# Minibinder design against phage regulatory protein CII (CP76)

Target sequence: MNEIDAAYNLVHDYKGGADSLGPRISKSATTLCHEVAEVGTAKLGLKTAVKISVISGDKRILEAFAVQMDCMVLPLPSALQLKGDSCMVRLSDVLRDSSELVRESMADLEDKALTDNERARLERICAQMISSVSAFMGAVNKCHLEGKRVEKDGAL

Starting binder sequence: DDDDKEVKRLLREAADFNEKAADYLEEAAEKGKNGREAFEKAAEYVFKAPILLIRAFRLIRRMKQ

Predicted complex (target, then binder):
């Protein structure tokens, strides 16, 4: 799915479609529809693509860019993943989950056929690795903030 | 088949980086407060493997079932 197809689907899948989304970015529904369908000389501007992505929460335009650049999209750490542990523990978790994915992928590919169950299991392990990366980034930010507090308080 | 070889190559490279990361994490744990440099090296190596694994996983998803 390219970025223009992604934008078309984003607008038309949004609840209420362009009639709902257009006014939120100060565009008529007709103008927005023409831009994502490239009707005539209509073009979807980059700022418009960002605005509709942020308002909808729909990442498919961003993902289309990432795929074409041989990248993936990772969410920023959420507050729910920040537990106030040491950066060392969170980094160790990333290594553990990454190593598990390596081991399980090698084992599953030895059978020459990847079953549906093996594929689903590898997907869950990959998601766990991504989650641990996000948690580490949250821990880094917490360690940084706590370091600044200790420096300010000095002898306490 | 070319995807199969590339996946195995990526997995081996990721394993090698994870071995280096494990060595530096162990060093950082042993040195405690003096282990900052080892911790930073561990972090450097820990994040090399996920990039390779994500590429390998994308190839695995495309492989014929």
């Amino acid at each position: 799915m390219n970025e223009i197809d992604a934008a078309y689907n984003l607008v038309h899948d949004y609840k209420g479609g362009a009639d709902s989304l257009g006014p939120r970015i100060s565009k008529s529904a007709t103008t927005l529809c023409h831009e994502v369908a490239e009707v005539g000389t209509a073009k979807l501007g980059l700022k418009t693509a960002v605005k509709i992505s942020v308002i909808s929460g729909d990442k498919r335009i961003l993902e289309a860019f990432a795929v074409q650049m041989d990248c993936m999209v990772l969410p920023l750490p959420s507050a729910l993943q920040l537990k106030g542990d040491s950066c060392m523990v969170r980094l160790s978790d990333v290594l553990r989950d990454s190593s598990e994915l390596v081991r399980e992928s090698m084992a599953d590919l030895e059978d020459k056929a990847l079953t549906d169950n093996e594929r689903a299991r590898l997907e869950r392990i990959c998601a766990q690795m991504i989650s641990s990366v996000s948690a580490f980034m949250g821990a880094v930010n917490k360690c940084h903030l706590e370091g600044k507090r200790v420096e300010k308080d000095g002898a306490l | 088949d070319d995807d199969d070889k590339e996946v195995k190559r990526l997995l081996r490279e990721a394993a090698d980086f994870n071995e280096k990361a494990a060595d530096y994490l162990e060093e950082a744990a042993e040195k405690g407060k003096n282990g900052r440099e080892a911790f930073e090296k561990a972090a450097e190596y820990v994040f090399k493997a996920p990039i390779l694994l994500i590429r390998a996983f994308r190839l695995i998803r495309r492989m014929k079932q």

All structures and binding outcomes here are computed predictions, with no experiment behind them.

## Helix 1 near target Met88 and the binder's tail

The first design carries Ala29→Lys + Gln65→Asn. Ala29, on binder helix 1, only grazes target Met88, and Gln65, at the tail, has no stable contact with the target. With these swaps, affinity will probably increase, and the design becomes the running best.

Lys29 brushes target Met88 and Ser92, Asn65 remains free, and binder Phe47 gains a contact with target Met137. Closer packing may explain the gain, but neither swap can be credited alone.

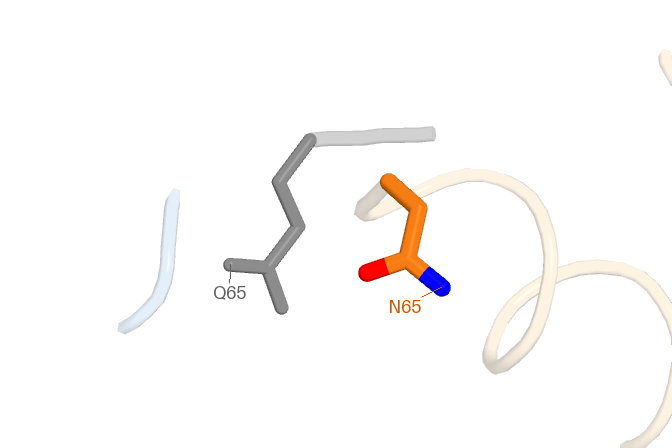
Gln65→Asn, with the old binder laid onto the new pose, the old side chain gray and the new one orange; target residues, blue in close-ups, are too distant to appear. In every panel, a dashed line is a polar contact in that particular model; some don't hold up in repeat predictions, and the text doesn't count them.

## Positions along both binder helices

Glu40→Gln changes a helix 2 residue with no lasting target contact. Once this swap is made, the binder is predicted to bind as before, so Glu40 stays. Gln40 does not engage the target either, which suggests that this charge matters little.

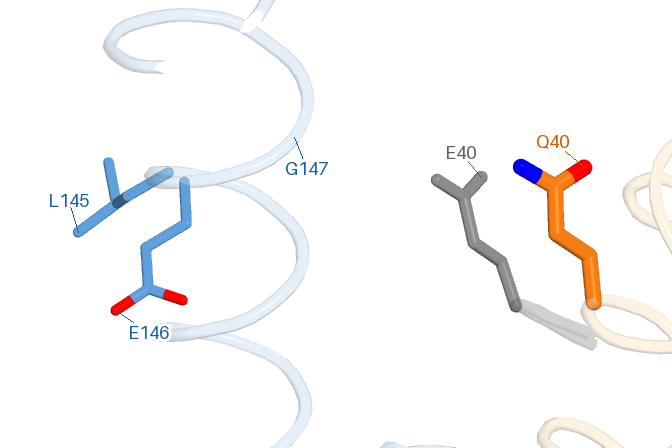
Glu40→Gln, with target Leu145, Glu146 and Gly147.

Ala22→Lys lengthens a helix 1 side chain that just reaches target Leu95. Following the swap, the modelled complex shows essentially unchanged binding, and Ala22 is retained. Lys22 touches Leu95 just as lightly, so its extra length appears to add little.

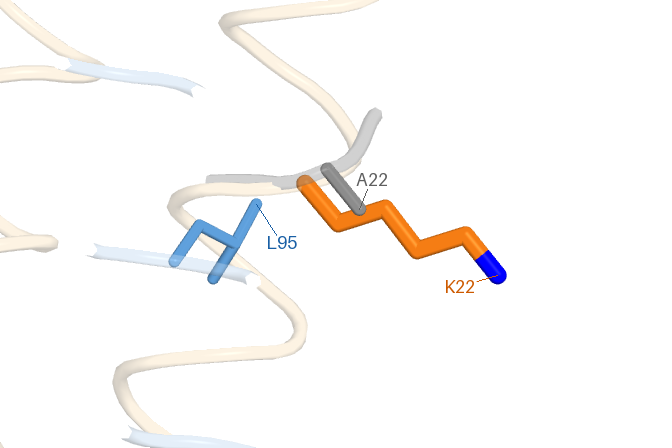
Ala22→Lys, with target Leu95.

## The centre, around target Leu95

Asn18→Tyr + Val46→Phe puts an aromatic ring on each helix. Asn18 rests against target Leu95 and hydrogen-bonds to Ser98 and Ser99, while Val46 sits against target Leu91, Val94 and Leu95. With both swaps, affinity will probably fall sharply, and the pair is dropped.

The binder can no longer be placed reliably on the target, so its new contacts are unknown. The rings may crowd a closely fitted surface, and tyrosine may be unable to reproduce asparagine's hydrogen bonds. The effects of the two swaps cannot be separated.

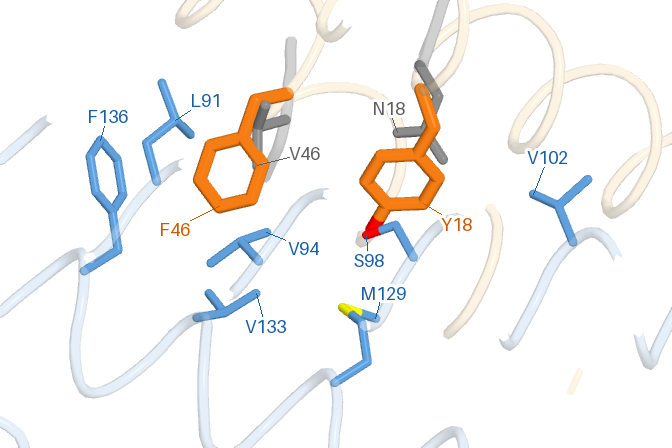
Asn18→Tyr + Val46→Phe, with target Leu91, Val94, Ser98, Val102, Met129, Val133 and Phe136.

## Along helix 2

Phe57→Met replaces a ring that lies against target Leu122 and Glu123. With methionine in place, the binder is predicted to bind more tightly, and the swap joins the running best.

Met57 keeps both contacts and also reaches target Leu101 and Cys126, although binder Ile60 loses its contact with target Leu109. A flexible, unbranched chain probably follows this largely nonpolar surface better than a rigid ring does.

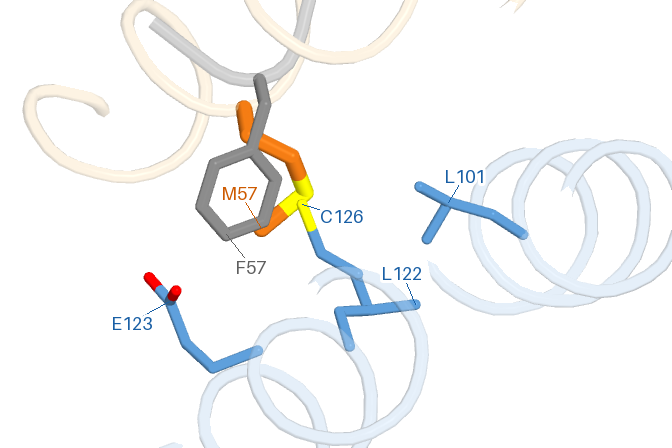
Phe57→Met, with target Leu101, Leu122, Glu123 and Cys126.

Glu40→Gln is tried again, now alongside Met57, with Glu40 still making no stable target contact. Following the swap, the complex shows about the same computed binding, and the running best stands. Gln40 again finds no partner. Binder Phe39 loses contact with target Phe136, at no evident cost.

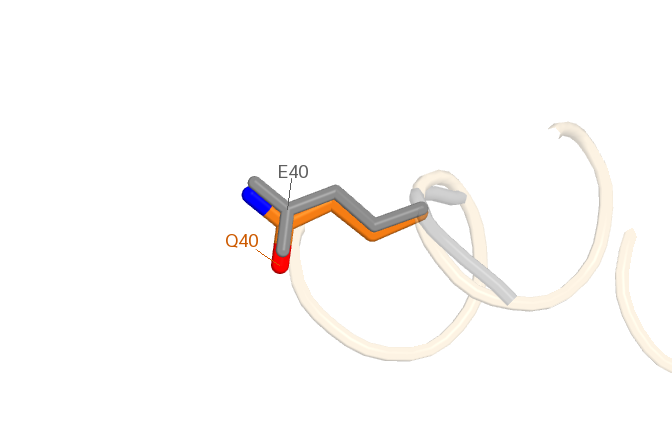
Glu40→Gln, with no target residue near enough to be drawn.

Leu53→Ala shortens a side chain nestled among target Ser98, Leu101, Val102 and Met129. In this case affinity will probably decrease, so Leu53 stays.

Ala53 holds on to Leu101 alone. Binder Leu11, Pro50 and Ile54 pick up target Val102, Ser98 and Met129 respectively, but these contacts apparently cannot replace the nonpolar surface that leucine buries.

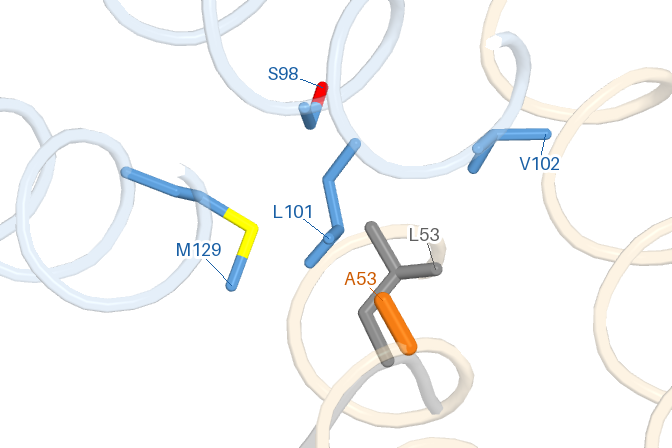
Leu53→Ala, with target Ser98, Leu101, Val102 and Met129.

Ile51→Ser puts a small polar group where isoleucine has no persistent target contact. Once serine is in, the binder is expected to bind as before, and the swap is not kept. Ser51 is likewise unengaged. Binder Ala21 gains target Leu95 while binder Phe47 loses target Met137, and position 51 itself seems to contribute little.

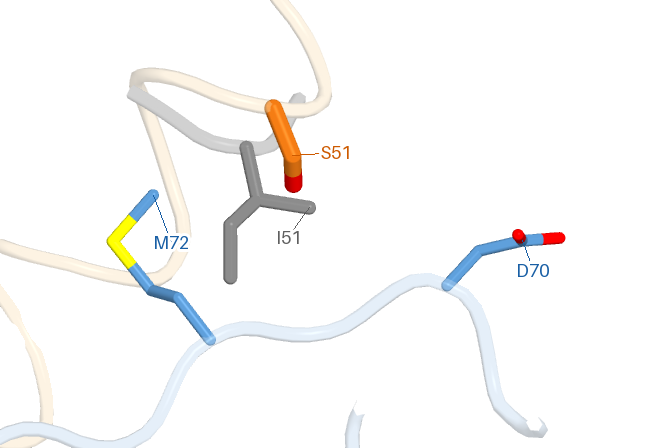
Ile51→Ser, with target Asp70 and Met72.

## The patch at target Met88

Ala28→Val enlarges a helix 1 residue that leans on target Met88. With this swap, affinity will probably stay put, and Ala28 remains. Val28 meets the same methionine, while binder Val46 loses contact with target Leu95. There seems to be room for the larger side chain, but no new partner for it.

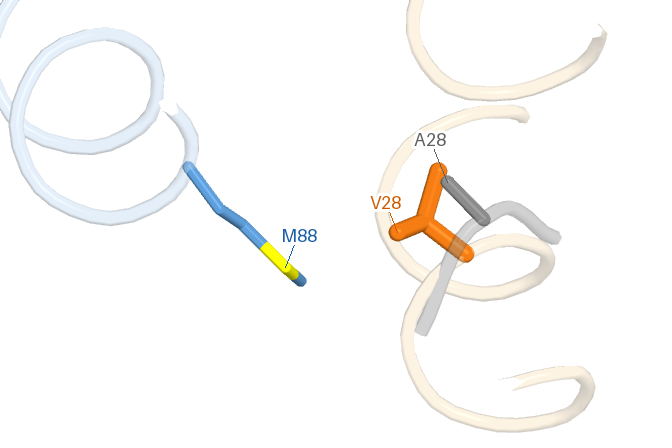
Ala28→Val, with target Met88.

## The pocket at target Leu101 and Met129

Leu53→Ile changes the shape, but not the size, of the side chain that meets target Ser98, Leu101, Val102 and Met129. With isoleucine in place, the binder is predicted to bind far more loosely, and the running best keeps its leucine.

Ile53 touches the same target residues, so its own contacts do not explain the drop. Nearby, binder Met57 loses target Leu101 and binder Leu11 gains target Val102. Isoleucine branches closer to the backbone than leucine, which may upset the fit here and around Met57. Together with the alanine result, this suggests that position 53 depends on shape as well as bulk.

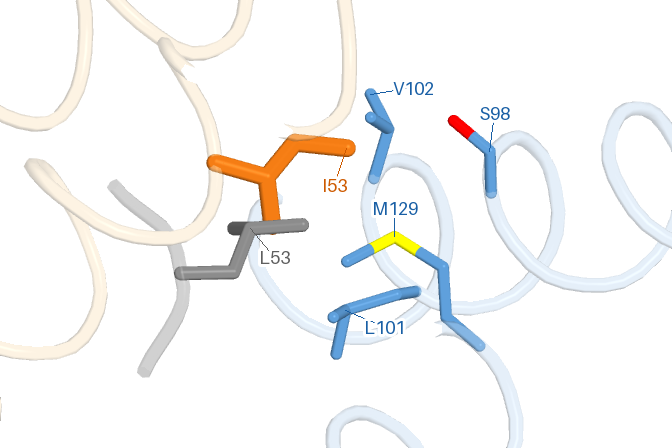
Leu53→Ile, with target Ser98, Leu101, Val102 and Met129.

## The margins of helix 1

Ala22→Arg places a long, charged side chain where alanine grazes target Leu95. Following the swap, the complex shows little change in predicted binding, so Ala22 stays.

Arg22 lies along Leu95 and hydrogen-bonds to target Ser99. The cost of ordering a flexible side chain and stripping away its water may cancel these gains. Alanine, lysine and arginine all fare about equally here.

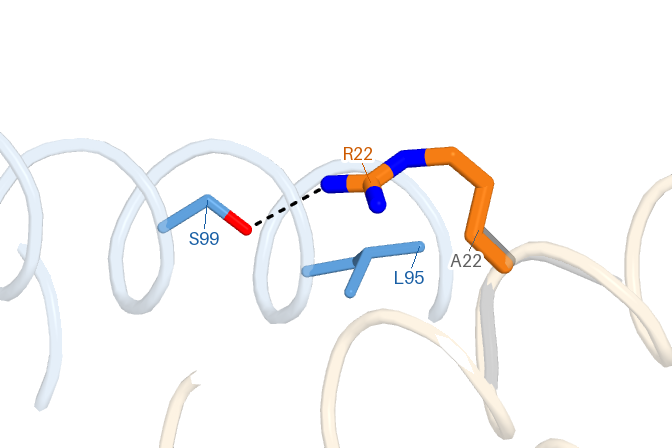
Ala22→Arg, with target Leu95 and Ser99.

Val7→Ala trims a residue resting on target Leu109. Once it is trimmed, the binder is expected to bind much as before, and Val7 is retained. Ala7 only skims Leu109, but binder Ile60 regains its contact with that residue, which may compensate.

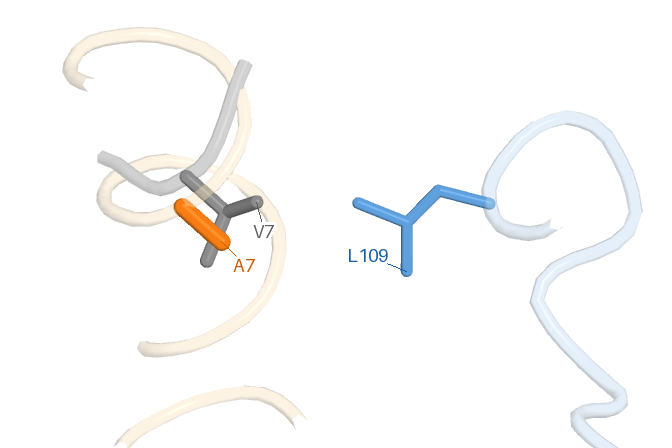
Val7→Ala, with target Leu109.

## The nonpolar surface around target Leu91

Val46→Ile adds a carbon to the helix 2 side chain that covers target Leu91, Val94 and Leu95. With this addition, affinity will probably hold steady, and the swap is not carried forward. Ile46 covers the same residues, so a modest increase in size appears to fit without adding anything useful.

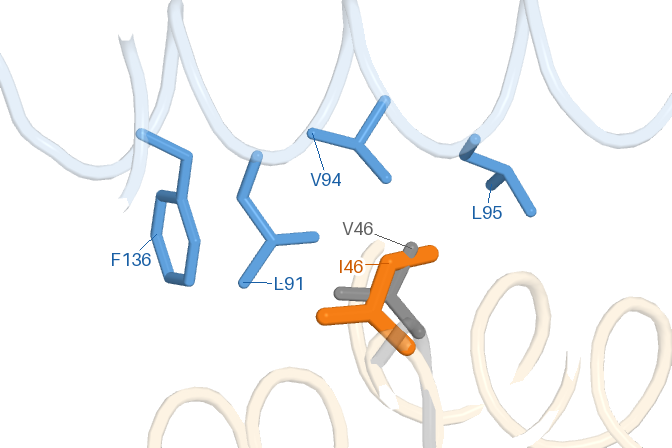
Val46→Ile, with target Leu91, Val94, Leu95 and Phe136.

Leu25→Met alters a helix 1 residue in contact with target Met88, Leu91 and Ser92. With methionine there, the binder is predicted to bind about as tightly, and Leu25 stays. Met25 keeps Leu91 and Ser92 and exchanges Met88 for target Leu95, probably an even trade of nonpolar contacts.

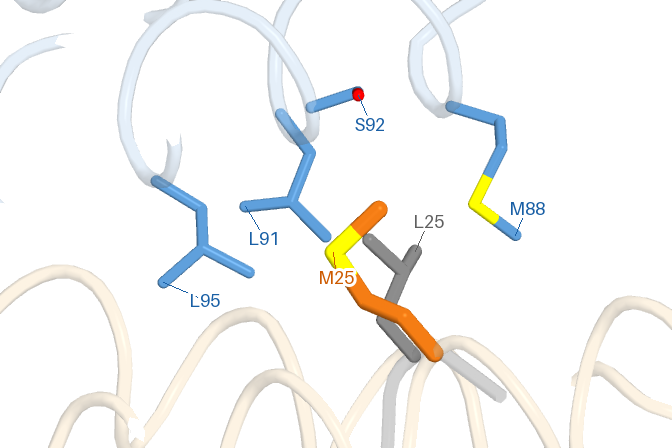
Leu25→Met, with target Met88, Leu91, Ser92 and Leu95.

## Helix 2 near target Arg119

Arg58→Ile + Ile60→Val changes two nearby positions. In the running best, Arg58 has no stable target contact, while Ile60 sits against target Leu114 and Leu122 and makes a backbone hydrogen bond to target Arg119. Following these swaps, the modelled complex shows impaired binding, and both are discarded.

Ile58 makes no stable contact either, and Val60 only brushes Leu114 and Arg119. Binder Met57 also loses target Leu122 and Glu123. The shorter side chain at 60 may loosen this end of the helix, though removing the charge at 58 could contribute too.

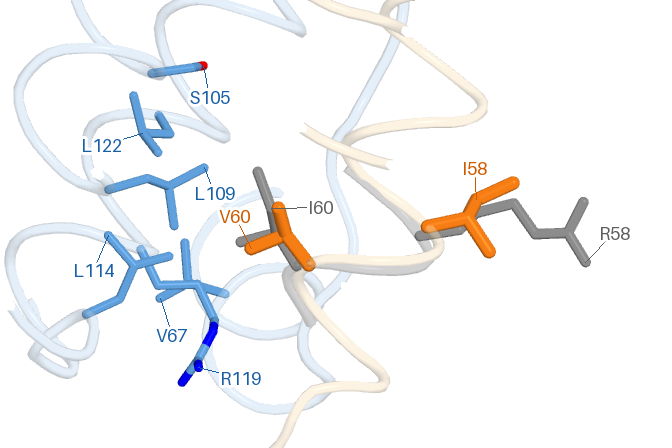
Arg58→Ile + Ile60→Val, with target Val67, Ser105, Leu109, Leu114, Arg119 and Leu122.

## The middle and N-terminal part of helix 2

Pro50→Val replaces a mid-helix proline that touches target Met129 and Val133. With this swap, affinity will probably increase, and the design becomes the running best.

Val50 touches the same residues, so the contacts alone do not account for the gain. Proline lacks the backbone NH needed for a helical hydrogen bond, and valine may allow a more regular helix while keeping the position nonpolar.

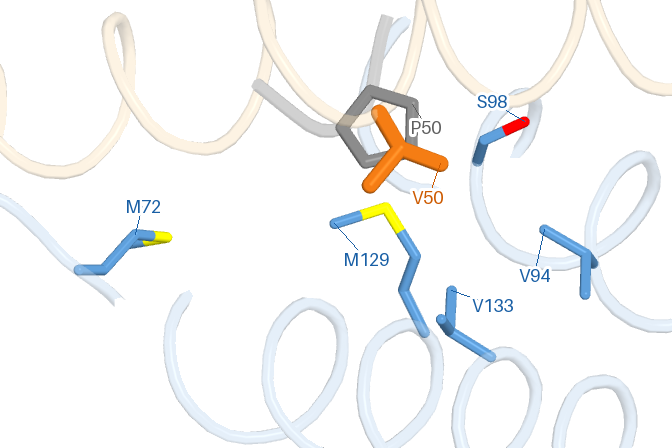
Pro50→Val, with target Met72, Val94, Ser98, Met129 and Val133.

Val46→Ala cuts back the side chain lying on target Leu91, Val94 and Leu95. Once alanine is in, the binder is predicted to bind as before, and Val46 remains.

Ala46 touches those residues only faintly, and its neighbours rearrange. Binder Ala21 and Leu25 gain target Leu95 as binder Asn18 loses it. Leu25 also leaves target Met88, and binder Ala43 shifts from target Leu91 to Phe136. This repacking may make up for the missing bulk.

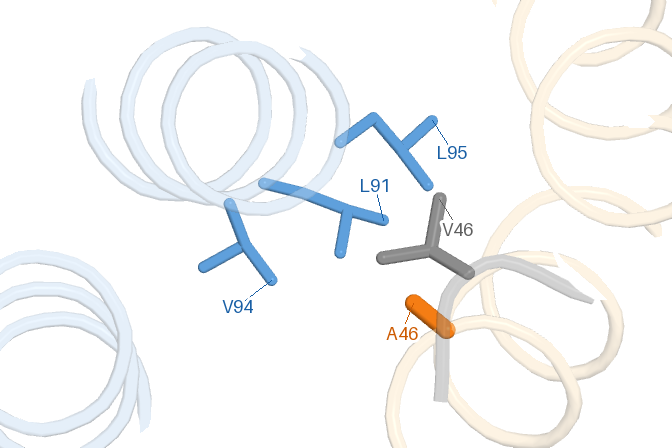
Val46→Ala, with target Leu91, Val94 and Leu95.

Glu37→Phe puts an aromatic ring at a position with no lasting target contact. Following the swap, the complex shows unchanged computed binding, and Glu37 stays. Phe37 does not settle against the target either, so its nonpolar surface probably goes unused.

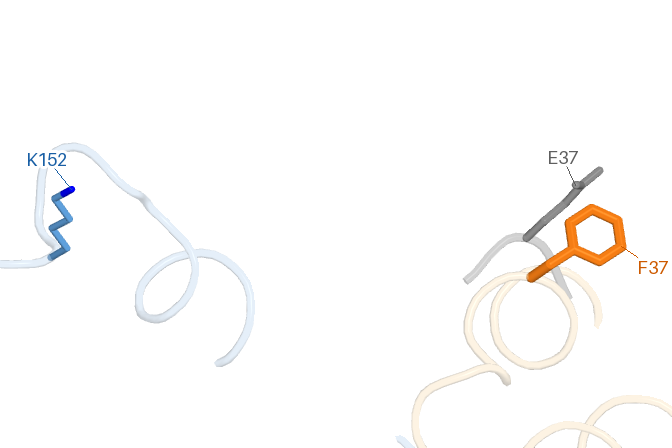
Glu37→Phe, with target Lys152.

## The whole interface

The best design overall carries Ala29→Lys + Pro50→Val + Phe57→Met + Gln65→Asn. It is predicted to bind far better than the starting binder, and its interface is modelled with confidence.

Final binder sequence: DDDDKEVKRLLREAADFNEKAADYLEEAKEKGKNGREAFEKAAEYVFKAVILLIRAMRLIRRMKN

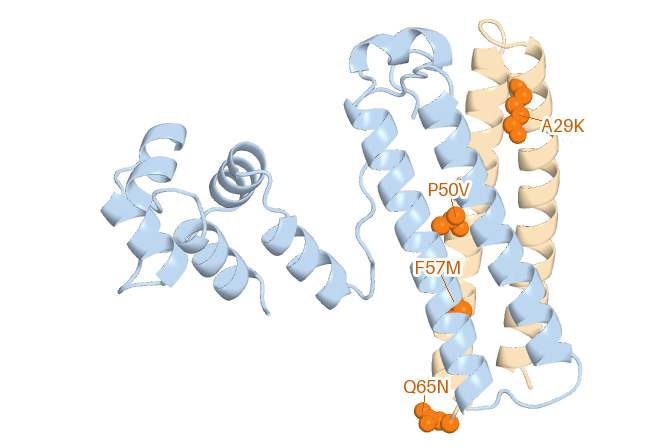
The final complex, with the target pale blue, the binder pale orange and the side chains that differ from the start as orange spheres.

The predictions favor a mostly nonpolar face on helix 2, closely matched in shape to the target. Binder position 53 prefers leucine against target Ser98, Leu101, Val102 and Met129. Position 57 does better with a flexible methionine that reaches target Leu101 and Cys126, and position 50 with valine in place of proline. Ile60 is worth keeping near target Leu114 and Arg119, although it is only tested together with position 58. Lys29 and Asn65 are likewise supported only as a pair.

In the final model, binder Asn18 hydrogen-bonds to target Ser98 and Ser99, binder Arg61 forms a salt bridge with target Glu123, and binder Leu11, Phe39 and Phe47 add nonpolar packing. None of these is tested alone. Position 46 accepts alanine, valine or isoleucine, and the swaps tried at 7, 22, 25, 28, 37, 40 and 51 make little predicted difference.

The predictions argue against alanine or isoleucine at 53, aromatic rings at 18 and 46 together, and the combination Arg58→Ile + Ile60→Val.